# Side-chain replacements in a minibinder against NUDT14

The target was the uridine diphosphate glucose pyrophosphatase NUDT14 from Neoptera: MNLKVNDNISEMKISTLTESMYLKPMRAEFQINGKQKYWDFLHIHDSVSILIYNTNRKVLVFVRQFRPALYLSQVPDKKSGTIIDTQKYNLLNGYSLELCSGLVDKTGKIVDIAKDEILEECGYDVPVNSLKKLFSFRGVGITGQLQTLYYVEVNDDQKVSSGGGLREEGEFIEVVELTIPEVKNYINSKDMMSPPAFLAAVQWFFQNIKHE

The starting design was a 94-residue minibinder: LQALLNAIRADLNEVRRLFKELRDSGTKRMTDGQIAAFRRAFARIKAKLDEFERRAGTSDSPRAAAQRAEYTYHMRAHNKNLKMFNRVLDIQNL

Predicted starting complex, target first:
């Protein structure tokens, strides 16, 4: 595993969440086939993800960041008041290799959000008309949110910054470039720590984009 | 132009403080006064960003280049904070 993360993560404390700025737990009450049902669901924002291919260097461009939920899913004792033993539970298990992505908060502007995230997270400034919408799909389970997947080809002339997000705003994102053989090895490895959208995007790429 | 950039940073710090106040609240809900304070700060930042863009030249000096880079960073931070405000307001209104 190539670990280039310089984050200092400490003092992880668990508490019960009763109100959130970012998500809303809700309950649906309804009848189905004459049976009364009570199903809890979680409202979260829709999202956009972008598969980025640098045609100059023939690499796919991803991001890597720490995901507390991914990390904590692997920690058995998370009762309220717990301070997580980060020496016992390796923090590196919380790092996810992902598509460039962002949350959707505006109707009719999803492609503009995608352009902004490519710039902010990966440092490429691309025209909106260079983004190809691939498909949309749902987070099924308790959230239901819409995720829209784009594809974009970039070149080195379009890289205007190192990316990595806005550190002063609390974003700590690593830009990761993988060659096509490296991506193939990664998705077949036991070390894969990526969301399903990552797999969907790279498999679409292998089937649809001519590459060396 | 540096004094203008410093003023933008101060307004961005006010936005960050307003978010911290909300995160530290028990309710996680913005009052009308807090919404107004956010909007006033965003308006000040926007006006100052526009003023910088209008006054900035195309000099290649290291100082001018550094100032344009700082401007670009402030513009990105402003846009991110405004998006976050809109998302928080959306959740609040559910």
């Amino acid at each position: 595993m190539n670990l280039k993360v310089n984050d200092n993560i400490s003092e992880m404390k668990i508490s019960t969440l009763t109100e959130s700025m970012y998500l809303k737990p809700m309950r649906a009450e309804f009848q189905i086939n004459g049976k009364q049902k009570y199903w809890d669901f979680l409202h979260i924002h829709d999202s956009v993800s972008i598969l980025i291919y640098n045609t100059n260097r023939k690499v796919l461009v991803f991001v890597r960041q720490f995901r507390p939920a991914l990390y904590l899913s692997q920690v058995p004792d998370k009762k309220s008041g717990t301070i997580i033993d980060t020496q016992k539970y390796n923090l590196l298990n919380g790092y996810s290799l992902e598509l460039c992505s962002g949350l959707v908060d505006k109707t009719g502007k999803i492609v503009d959000i995608a352009k902004d995230e490519i710039l902010e997270e990966c440092g490429y400034d691309v025209p909106v008309n260079s983004l190809k919408k691939l498909f949309s799909f749902r987070g099924v389970g308790i959230t239901g949110q819409l995720q829209t997947l784009y594809y974009v080809e970039v070149n080195d002339d379009q890289k205007v910054s190192s990316g990595g997000g806005l550190r002063e705003e609390g974003e700590f994102i690593e830009v990761v470039e993988l060659t096509i053989p490296e991506v193939k090895n990664y998705i077949n490895s036991k070390d894969m720590m990526s969301p399903p959208a990552f797999l969907a995007a790279v498999q679409w790429f292998f089937q649809n984009i001519k590459h060396e | 132009l540096q004094a203008l950039l410093n003023a933008i940073r101060a307004d961005l710090n006010e936005v960050r403080r307003l978010f911290k106040e909300l995160r530290d609240s028990g309710t996680k809900r913005m009052t009308d006064g807090q919404i107004a304070a956010f909007r006033r700060a965003f308006a000040r930042i926007k006006a100052k960003l526009d003023e910088f863009e209008r006054r900035a030249g195309t000099s290649d000096s290291p100082r001018a280049a550094a100032q344009r880079a700082e401007y670009t960073y402030h513009m990105r931070a402003h846009n991110k904070n405004l998006k976050m405000f809109n998302r928080v307001l959306d959740i609040q209104n559910l």

The target site combined an acidic surface (Asp116, Glu117, Glu120, Glu168, Glu169 and Glu171) around Leu166 with a more hydrophobic loop containing Met21, Tyr22 and Leu23. Binder helix 3 reached both regions, as well as target His45 and Leu103, with support from helix 1. All structures were computed rather than measured, so every effect on binding is a prediction.

## Val88Asp

Binder Val88, in helix 3, rested against target Met21. As a variant of the starting design, Val88Asp was predicted to be a far weaker binder. No reliable placement on the target emerged, plausibly because burying a carboxylate beside methionine costs hydration without supplying a countercharge.

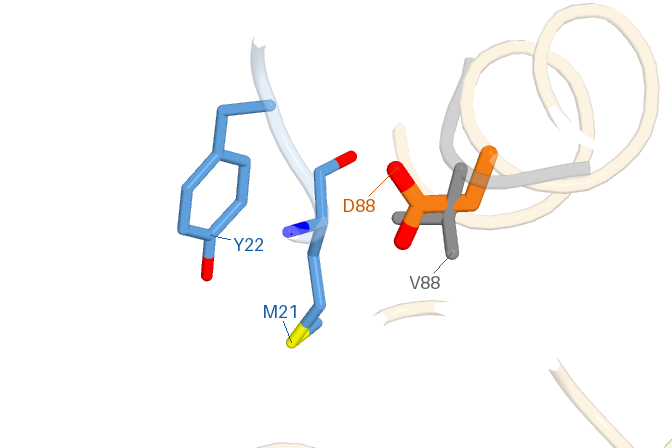
Val88Asp is overlaid on the earlier pose near target Met21 and Tyr22, with the old side chain gray, the new one orange and target residues blue. In every panel, a dashed line is a polar contact in that particular model; some don't hold up in repeat predictions, and the text doesn't count them.

## Gly26Ser + Arg76Ser

Binder loop residue Gly26 grazed target Glu19, while Arg76 in helix 3 contacted target Leu166 and formed a salt bridge with Glu120. Put simply, the mutant was expected to stick about as tightly as before, and it was not retained. Ser76 still touched both partners, and binder Lys80 took over the bridge to Glu120. Binder Arg16 gained a bridge to target Glu168, and binder Lys83 switched from target Asp116 to Glu117. This rearrangement may have compensated for the missing arginine.

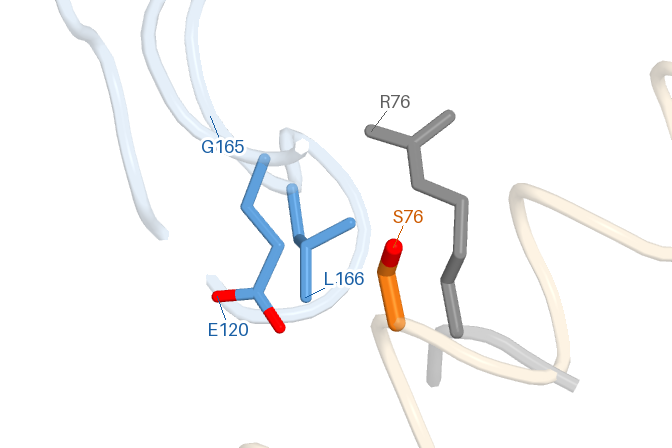
Arg76Ser is shown with target Glu120 and Leu166.

## Val88Asn

Binder Val88, the neighbor of target Met21, was next changed to asparagine. This was predicted to impair binding severely, and the complex could not be modeled with confidence. Since a neutral amide fared as badly as aspartate, the likelier problem in both was loss of hydrophobic packing rather than charge alone.

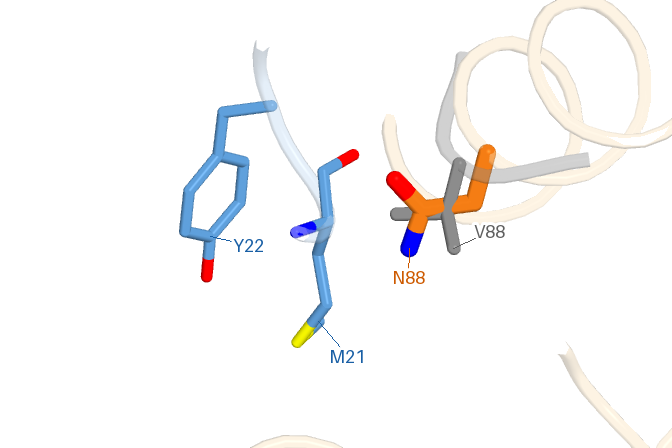
Val88Asn is overlaid on the earlier pose beside target Met21 and Tyr22.

## Arg23Tyr + Lys28Tyr + Lys83Asn

Binder Arg23 in helix 1 touched target Met21, loop residue Lys28 lay along target Glu19 through Met21, and Lys83 in helix 3 paired with target Asp116. Carrying these replacements, the mutant was expected to be a weaker binder than the starting design. Its position was uncertain, although removing three positive charges may have reduced attraction to the acidic site.

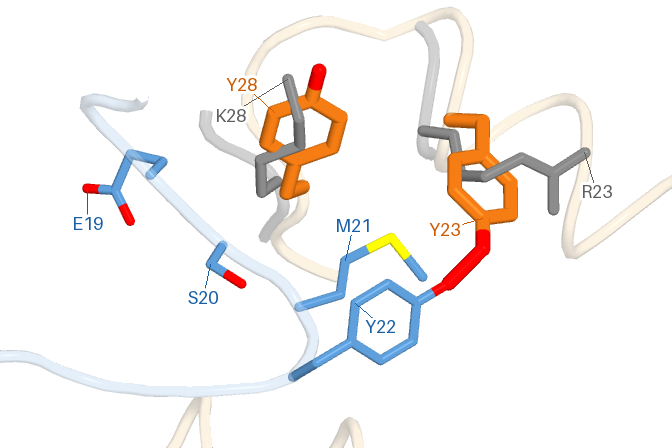
Lys28Tyr and Arg23Tyr appear with target Glu19 through Tyr22.

## Leu94Asp

The binder's terminal Leu94 packed against target Lys24 and His43. With aspartate there, predicted engagement of the target waned sharply. No dependable complex was obtained, but the result suggested that nonpolar contact mattered more here than a possible charge pair with the lysine.

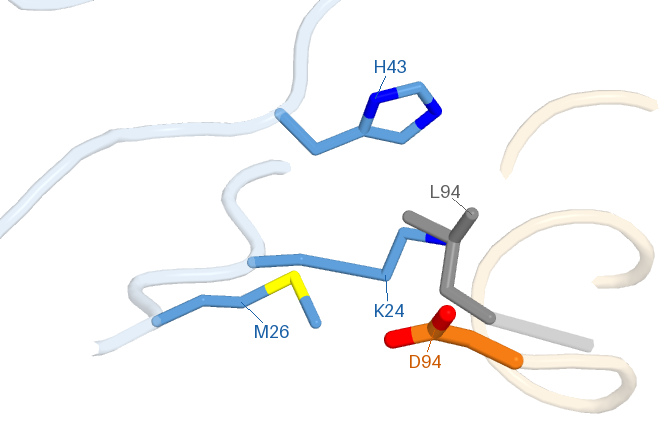
Leu94Asp is shown with target Lys24, Met26 and His43.

## Arg9Leu + Arg76Glu + Asp90Gln

Binder Arg9 in helix 1 formed a salt bridge with target Glu168. In helix 3, Arg76 paired with target Glu120 and Asp90 brushed target His45. In a word, predicted binding was worse, and by a wide margin. The mutant had no well-defined pose. Glu76 may have repelled the acidic surface, but its effect could not be separated from those of the other replacements.

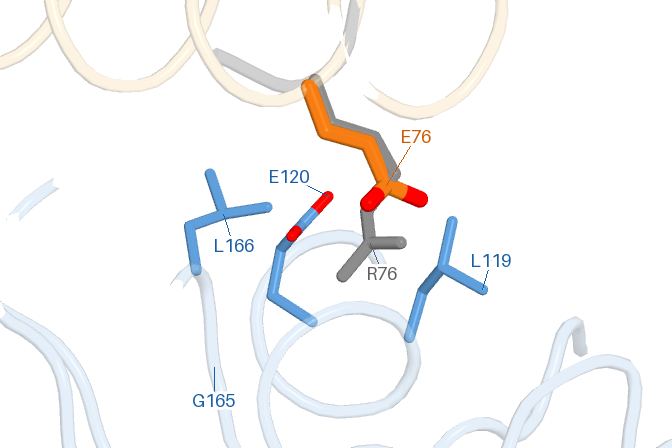
Arg76Glu is overlaid on the earlier pose near target Leu119, Glu120 and Leu166.

## Leu22Phe + Thr27Asn

Binder Leu22 in helix 1 leaned on target Met21, whereas loop residue Thr27 scarcely reached target Glu19. Relative to the starting design, this variant was computed to be a much weaker binder. Crowding by phenylalanine was one possibility, but without a trustworthy pose the cause remained open.

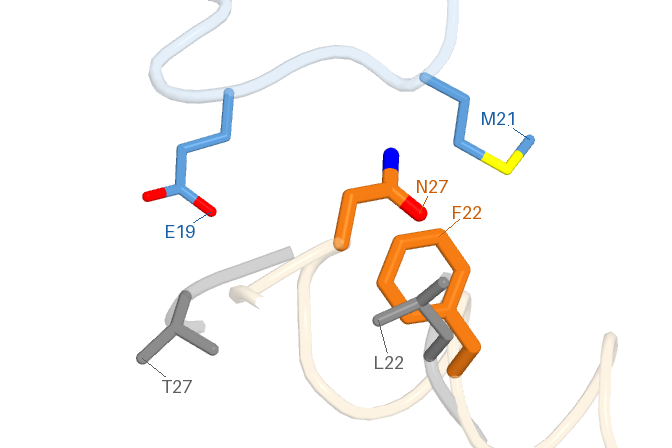
Leu22Phe and Thr27Asn appear with target Glu19 and Met21.

## Lys83Arg

Binder Lys83 formed a salt bridge with target Asp116. Arginine was predicted to make the binder stick more tightly, and this mutant became the best design so far. Arg83 kept the bridge and packed against target Ile113 and Asp116, while binder Asn86 gained hydrogen bonds to target Asp105 and Thr107. The broad guanidinium group apparently added contact surface while preserving the charge.

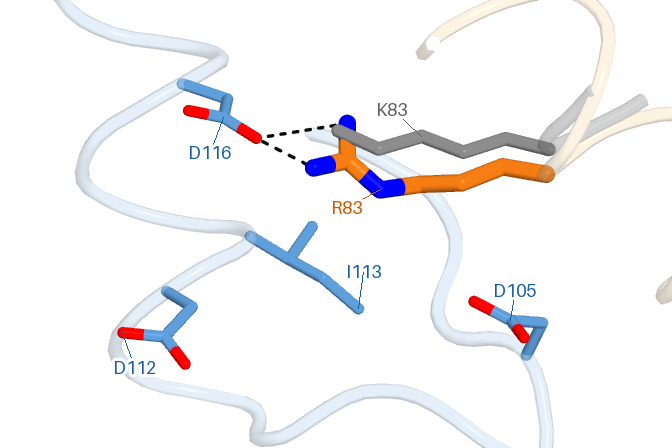
Lys83Arg is shown with target Asp105, Ile113 and Asp116.

## Leu22Val + Arg76Phe + Arg87Ile

In the Arg83 design, binder Leu22 touched target Met21, and binder Arg76 lay against target Leu119, Glu120 and Leu166. Arg87 in helix 3 contacted target His45, Leu103 and Asp105, with a backbone hydrogen bond to His45. Together, the replacements were predicted to improve binding, and all were carried forward.

Each new side chain kept its predecessor's packing partners, and Phe76 added target Asp116, although the His45 hydrogen bond disappeared. Binder Arg83 moved its bridge to target Glu117 and hydrogen-bonded to the backbone of target Leu103. Nonpolar side chains may have suited the target's leucines, but no replacement could be credited individually.

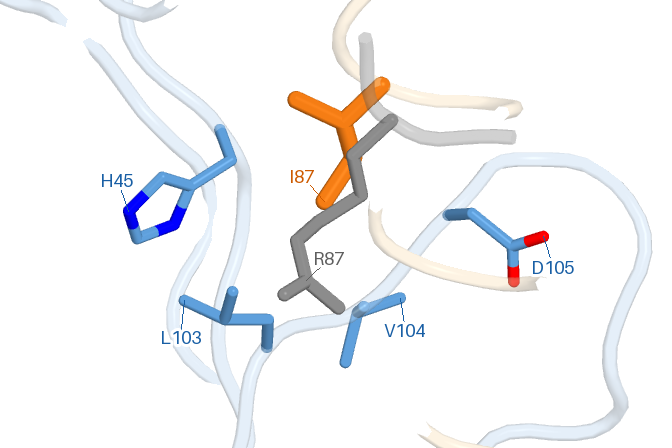
Arg87Ile is shown with target His45, Leu103 and Asp105.

## Lys28Phe + Asn81Leu + Ile87Arg

Binder Lys28 touched target Glu19, Asn81 in helix 3 hydrogen-bonded to target Glu169, and binder Ile87 met target His45, Leu103 and Asp105. With these replacements, the mutant was predicted to be a weaker binder than the best design so far. Phe28 added contact with target Met21 and Arg87 recovered its hydrogen bond, but Leu81 could only pack against Glu169, and binder Arg83 lost its bond to Leu103. The polar losses may have outweighed the gains.

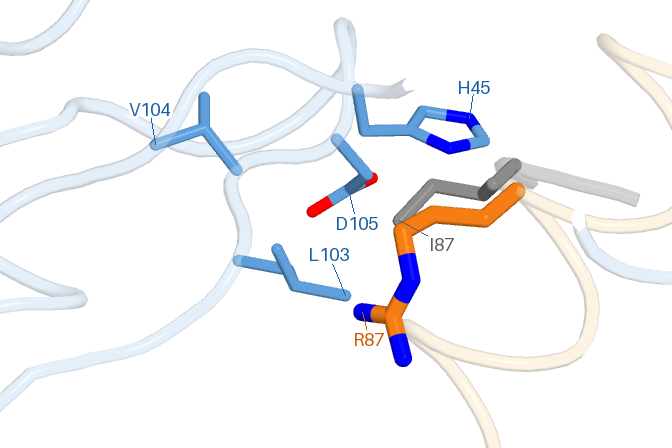
Ile87Arg appears beside target His45, Leu103 and Asp105.

## Arg16Tyr + Thr27His + Tyr73Trp

Binder Arg16 in helix 1 paired with target Glu169, and binder Thr27 skimmed target Glu19. Tyr73 in helix 3 packed against target Leu166 and Glu168 and hydrogen-bonded to the target backbone at Arg167 and Glu168. Modeled engagement fell steeply in this mutant. Tyr16 touched Glu169 without a salt bridge, and Trp73 met target Ser161 and Leu166 without the backbone bonds. Aromatic bulk seemed a poor substitute for these polar interactions.

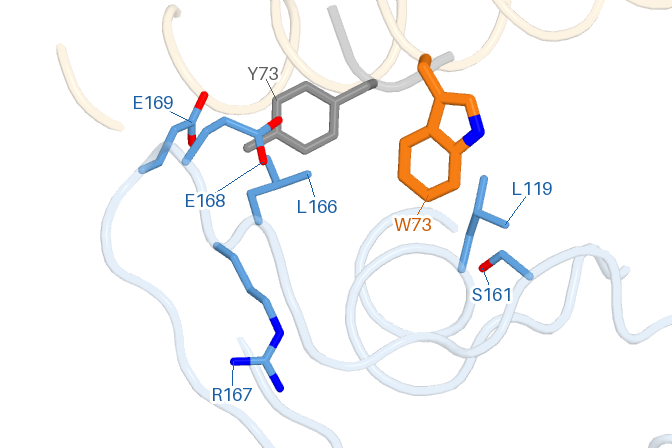
Tyr73Trp is shown with target Ser161 and Leu166 through Glu169.

## Leu94Phe

Binder Leu94 now contacted target Lys24, Met26 and His43. The predicted effect of phenylalanine was, in a word, neutral, and leucine was kept. The ring exchanged Lys24 for target Phe41, and binder Asp90 gained a hydrogen bond to His43. Taken with Leu94Asp, this suggested a position that needed hydrophobicity but tolerated different shapes.

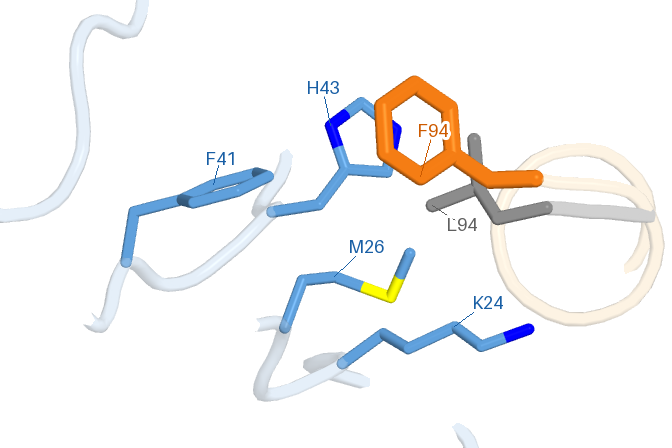
Leu94Phe appears among target Lys24, Met26, Phe41 and His43.

## Phe19Tyr + Phe76Leu

Binder Phe19 in helix 1 made only glancing contact with target Met21, while binder Phe76 covered target Asp116, Leu119, Glu120 and Leu166. This variant was predicted to be a far stronger binder than the best design so far, and it took that place. Tyr19 settled against Met21, Leu76 kept the same partners, and binder Ile91 regained contact with target Leu23. Closer packing on the target loop or an easier fit for leucine could have contributed; neither replacement was tested alone.

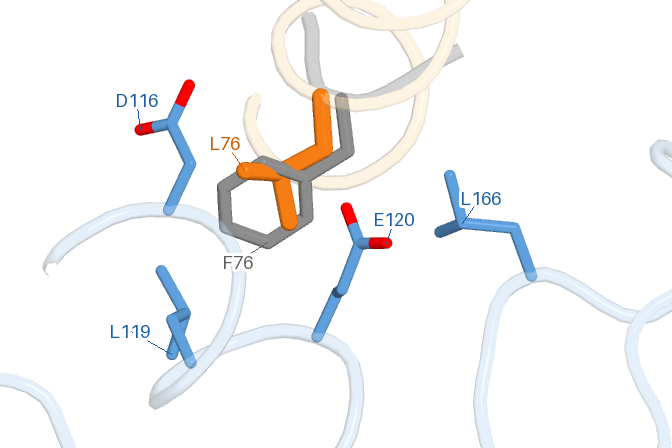
Phe76Leu is shown with target Asp116, Leu119, Glu120 and Leu166.

## Lys28Gln

Binder Lys28 lay against target Glu19 and Ser20. With glutamine, the binder was expected to stick much as before, and the replacement was not kept. Gln28 made the same contacts, implying that positive charge mattered little at this loop position.

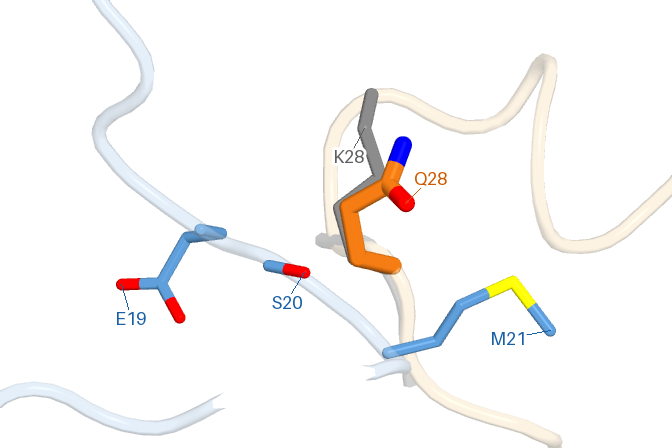
Lys28Gln appears beside target Glu19, Ser20 and Met21.

## Lys80Asn + Arg83Tyr

Binder Lys80 in helix 3 formed salt bridges with target Glu117, Glu120 and Glu171. Binder Arg83 also paired with Glu117 and bonded to the target backbone at Leu103. Replacing both was predicted to impair binding greatly. No convincing pose remained, consistent with the loss of countercharges for the acidic surface.

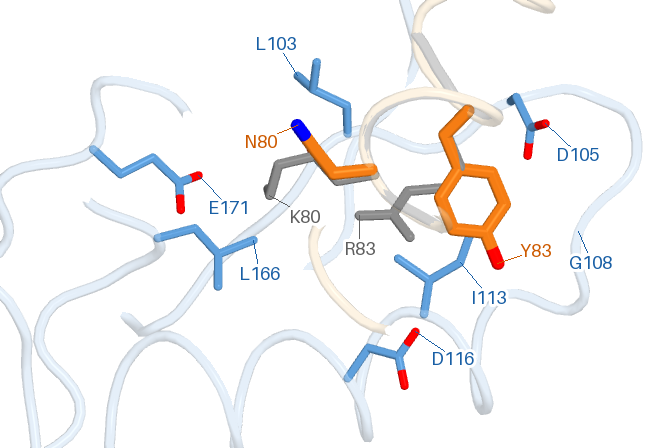
Arg83Tyr and Lys80Asn are overlaid on the earlier pose near target Leu103, Asp116, Leu166 and Glu171.

## Ala77Leu + Asn79Gly + Asn86Asp

Along binder helix 3, Ala77 touched target Glu169, Asn79 hydrogen-bonded to target Asp116, and Asn86 to target Asp105 and Thr107. Carrying these replacements, the mutant was computed to be a much weaker binder than the best design so far. Leu77 added contact with target Leu166, but the hydrogen bonds of both asparagines vanished, as did that of binder Asn81. Asp86 placed a negative charge beside Asp105, likely causing repulsion, and glycine may also have destabilized the helix.

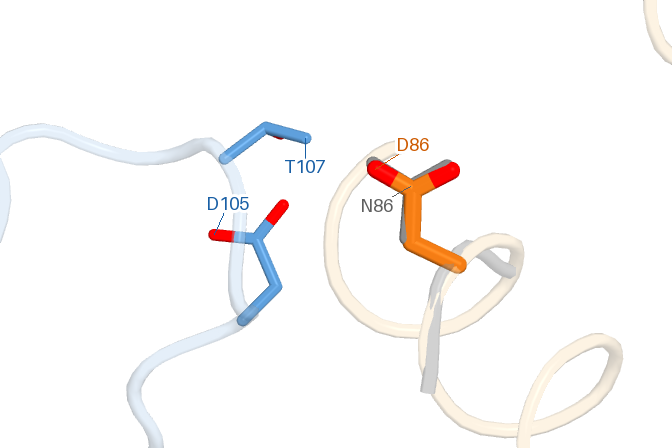
Asn86Asp is shown with target Asp105 and Thr107.

## Tyr19Met + Thr27Asn + Arg83Trp

Binder Tyr19 rested on target Met21, binder Thr27 hardly touched target Glu19, and binder Arg83 bonded to target Leu103 and Glu117. Predicted engagement by this mutant dropped steeply. Met19 and Asn27 kept their predecessors' partners, whereas Trp83 packed against target Asp105, Ile113 and Asp116 without arginine's salt bridge or hydrogen bond. That loss was a plausible cause, though the accompanying replacements may have contributed.

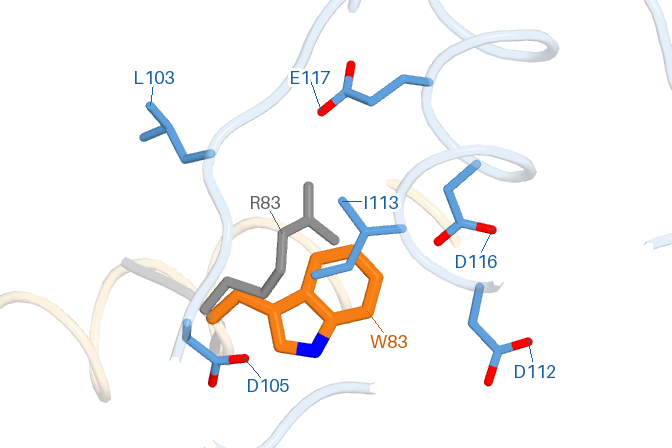
Arg83Trp appears with target Leu103, Asp105, Ile113, Asp116 and Glu117.

## Phe19Tyr + Leu22Val + Arg76Leu + Lys83Arg + Arg87Ile

The best design overall carried these replacements and had a confidently modeled interface. It was predicted to bind far better than the starting design.

Its sequence was: LQALLNAIRADLNEVRRLYKEVRDSGTKRMTDGQIAAFRRAFARIKAKLDEFERRAGTSDSPRAAAQRAEYTYHMLAHNKNLRMFNIVLDIQNL

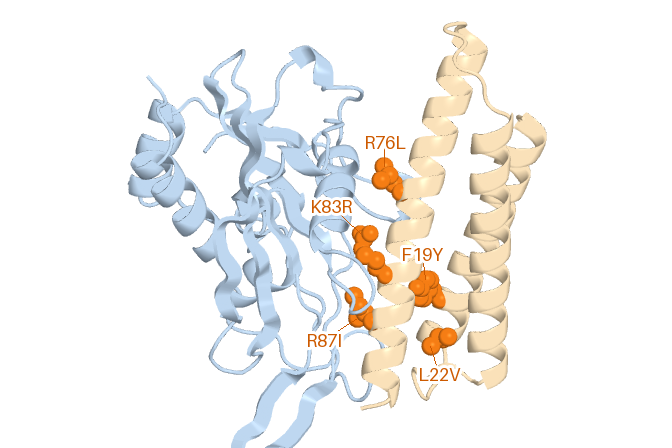
The final complex is shown with the target pale blue, the binder pale orange and side chains that differ from the start as orange spheres.

Against the target's acidic surface, the predictions favored positive charges at binder positions 16, 80 and 83, with arginine preferred to lysine at 83. They also favored designs that kept the hydrogen bonds of binder Tyr73, Asn79, Asn81 and Asn86. Not every position there needed a charge: the best design placed aliphatic Leu76 and Ile87 against target leucines.

Around target Met21, the favored arrangement was close packing by binder Tyr19, Val22 and Val88, with leucine or phenylalanine at position 94 against target His43. The predictions disfavored small polar residues at 88 and aspartate at 94. Less directly, because the evidence came from combined replacements, they argued against acidic side chains at 76 or 86, and against trading the polar interactions of binder positions 16, 73 and 83 for aromatic bulk.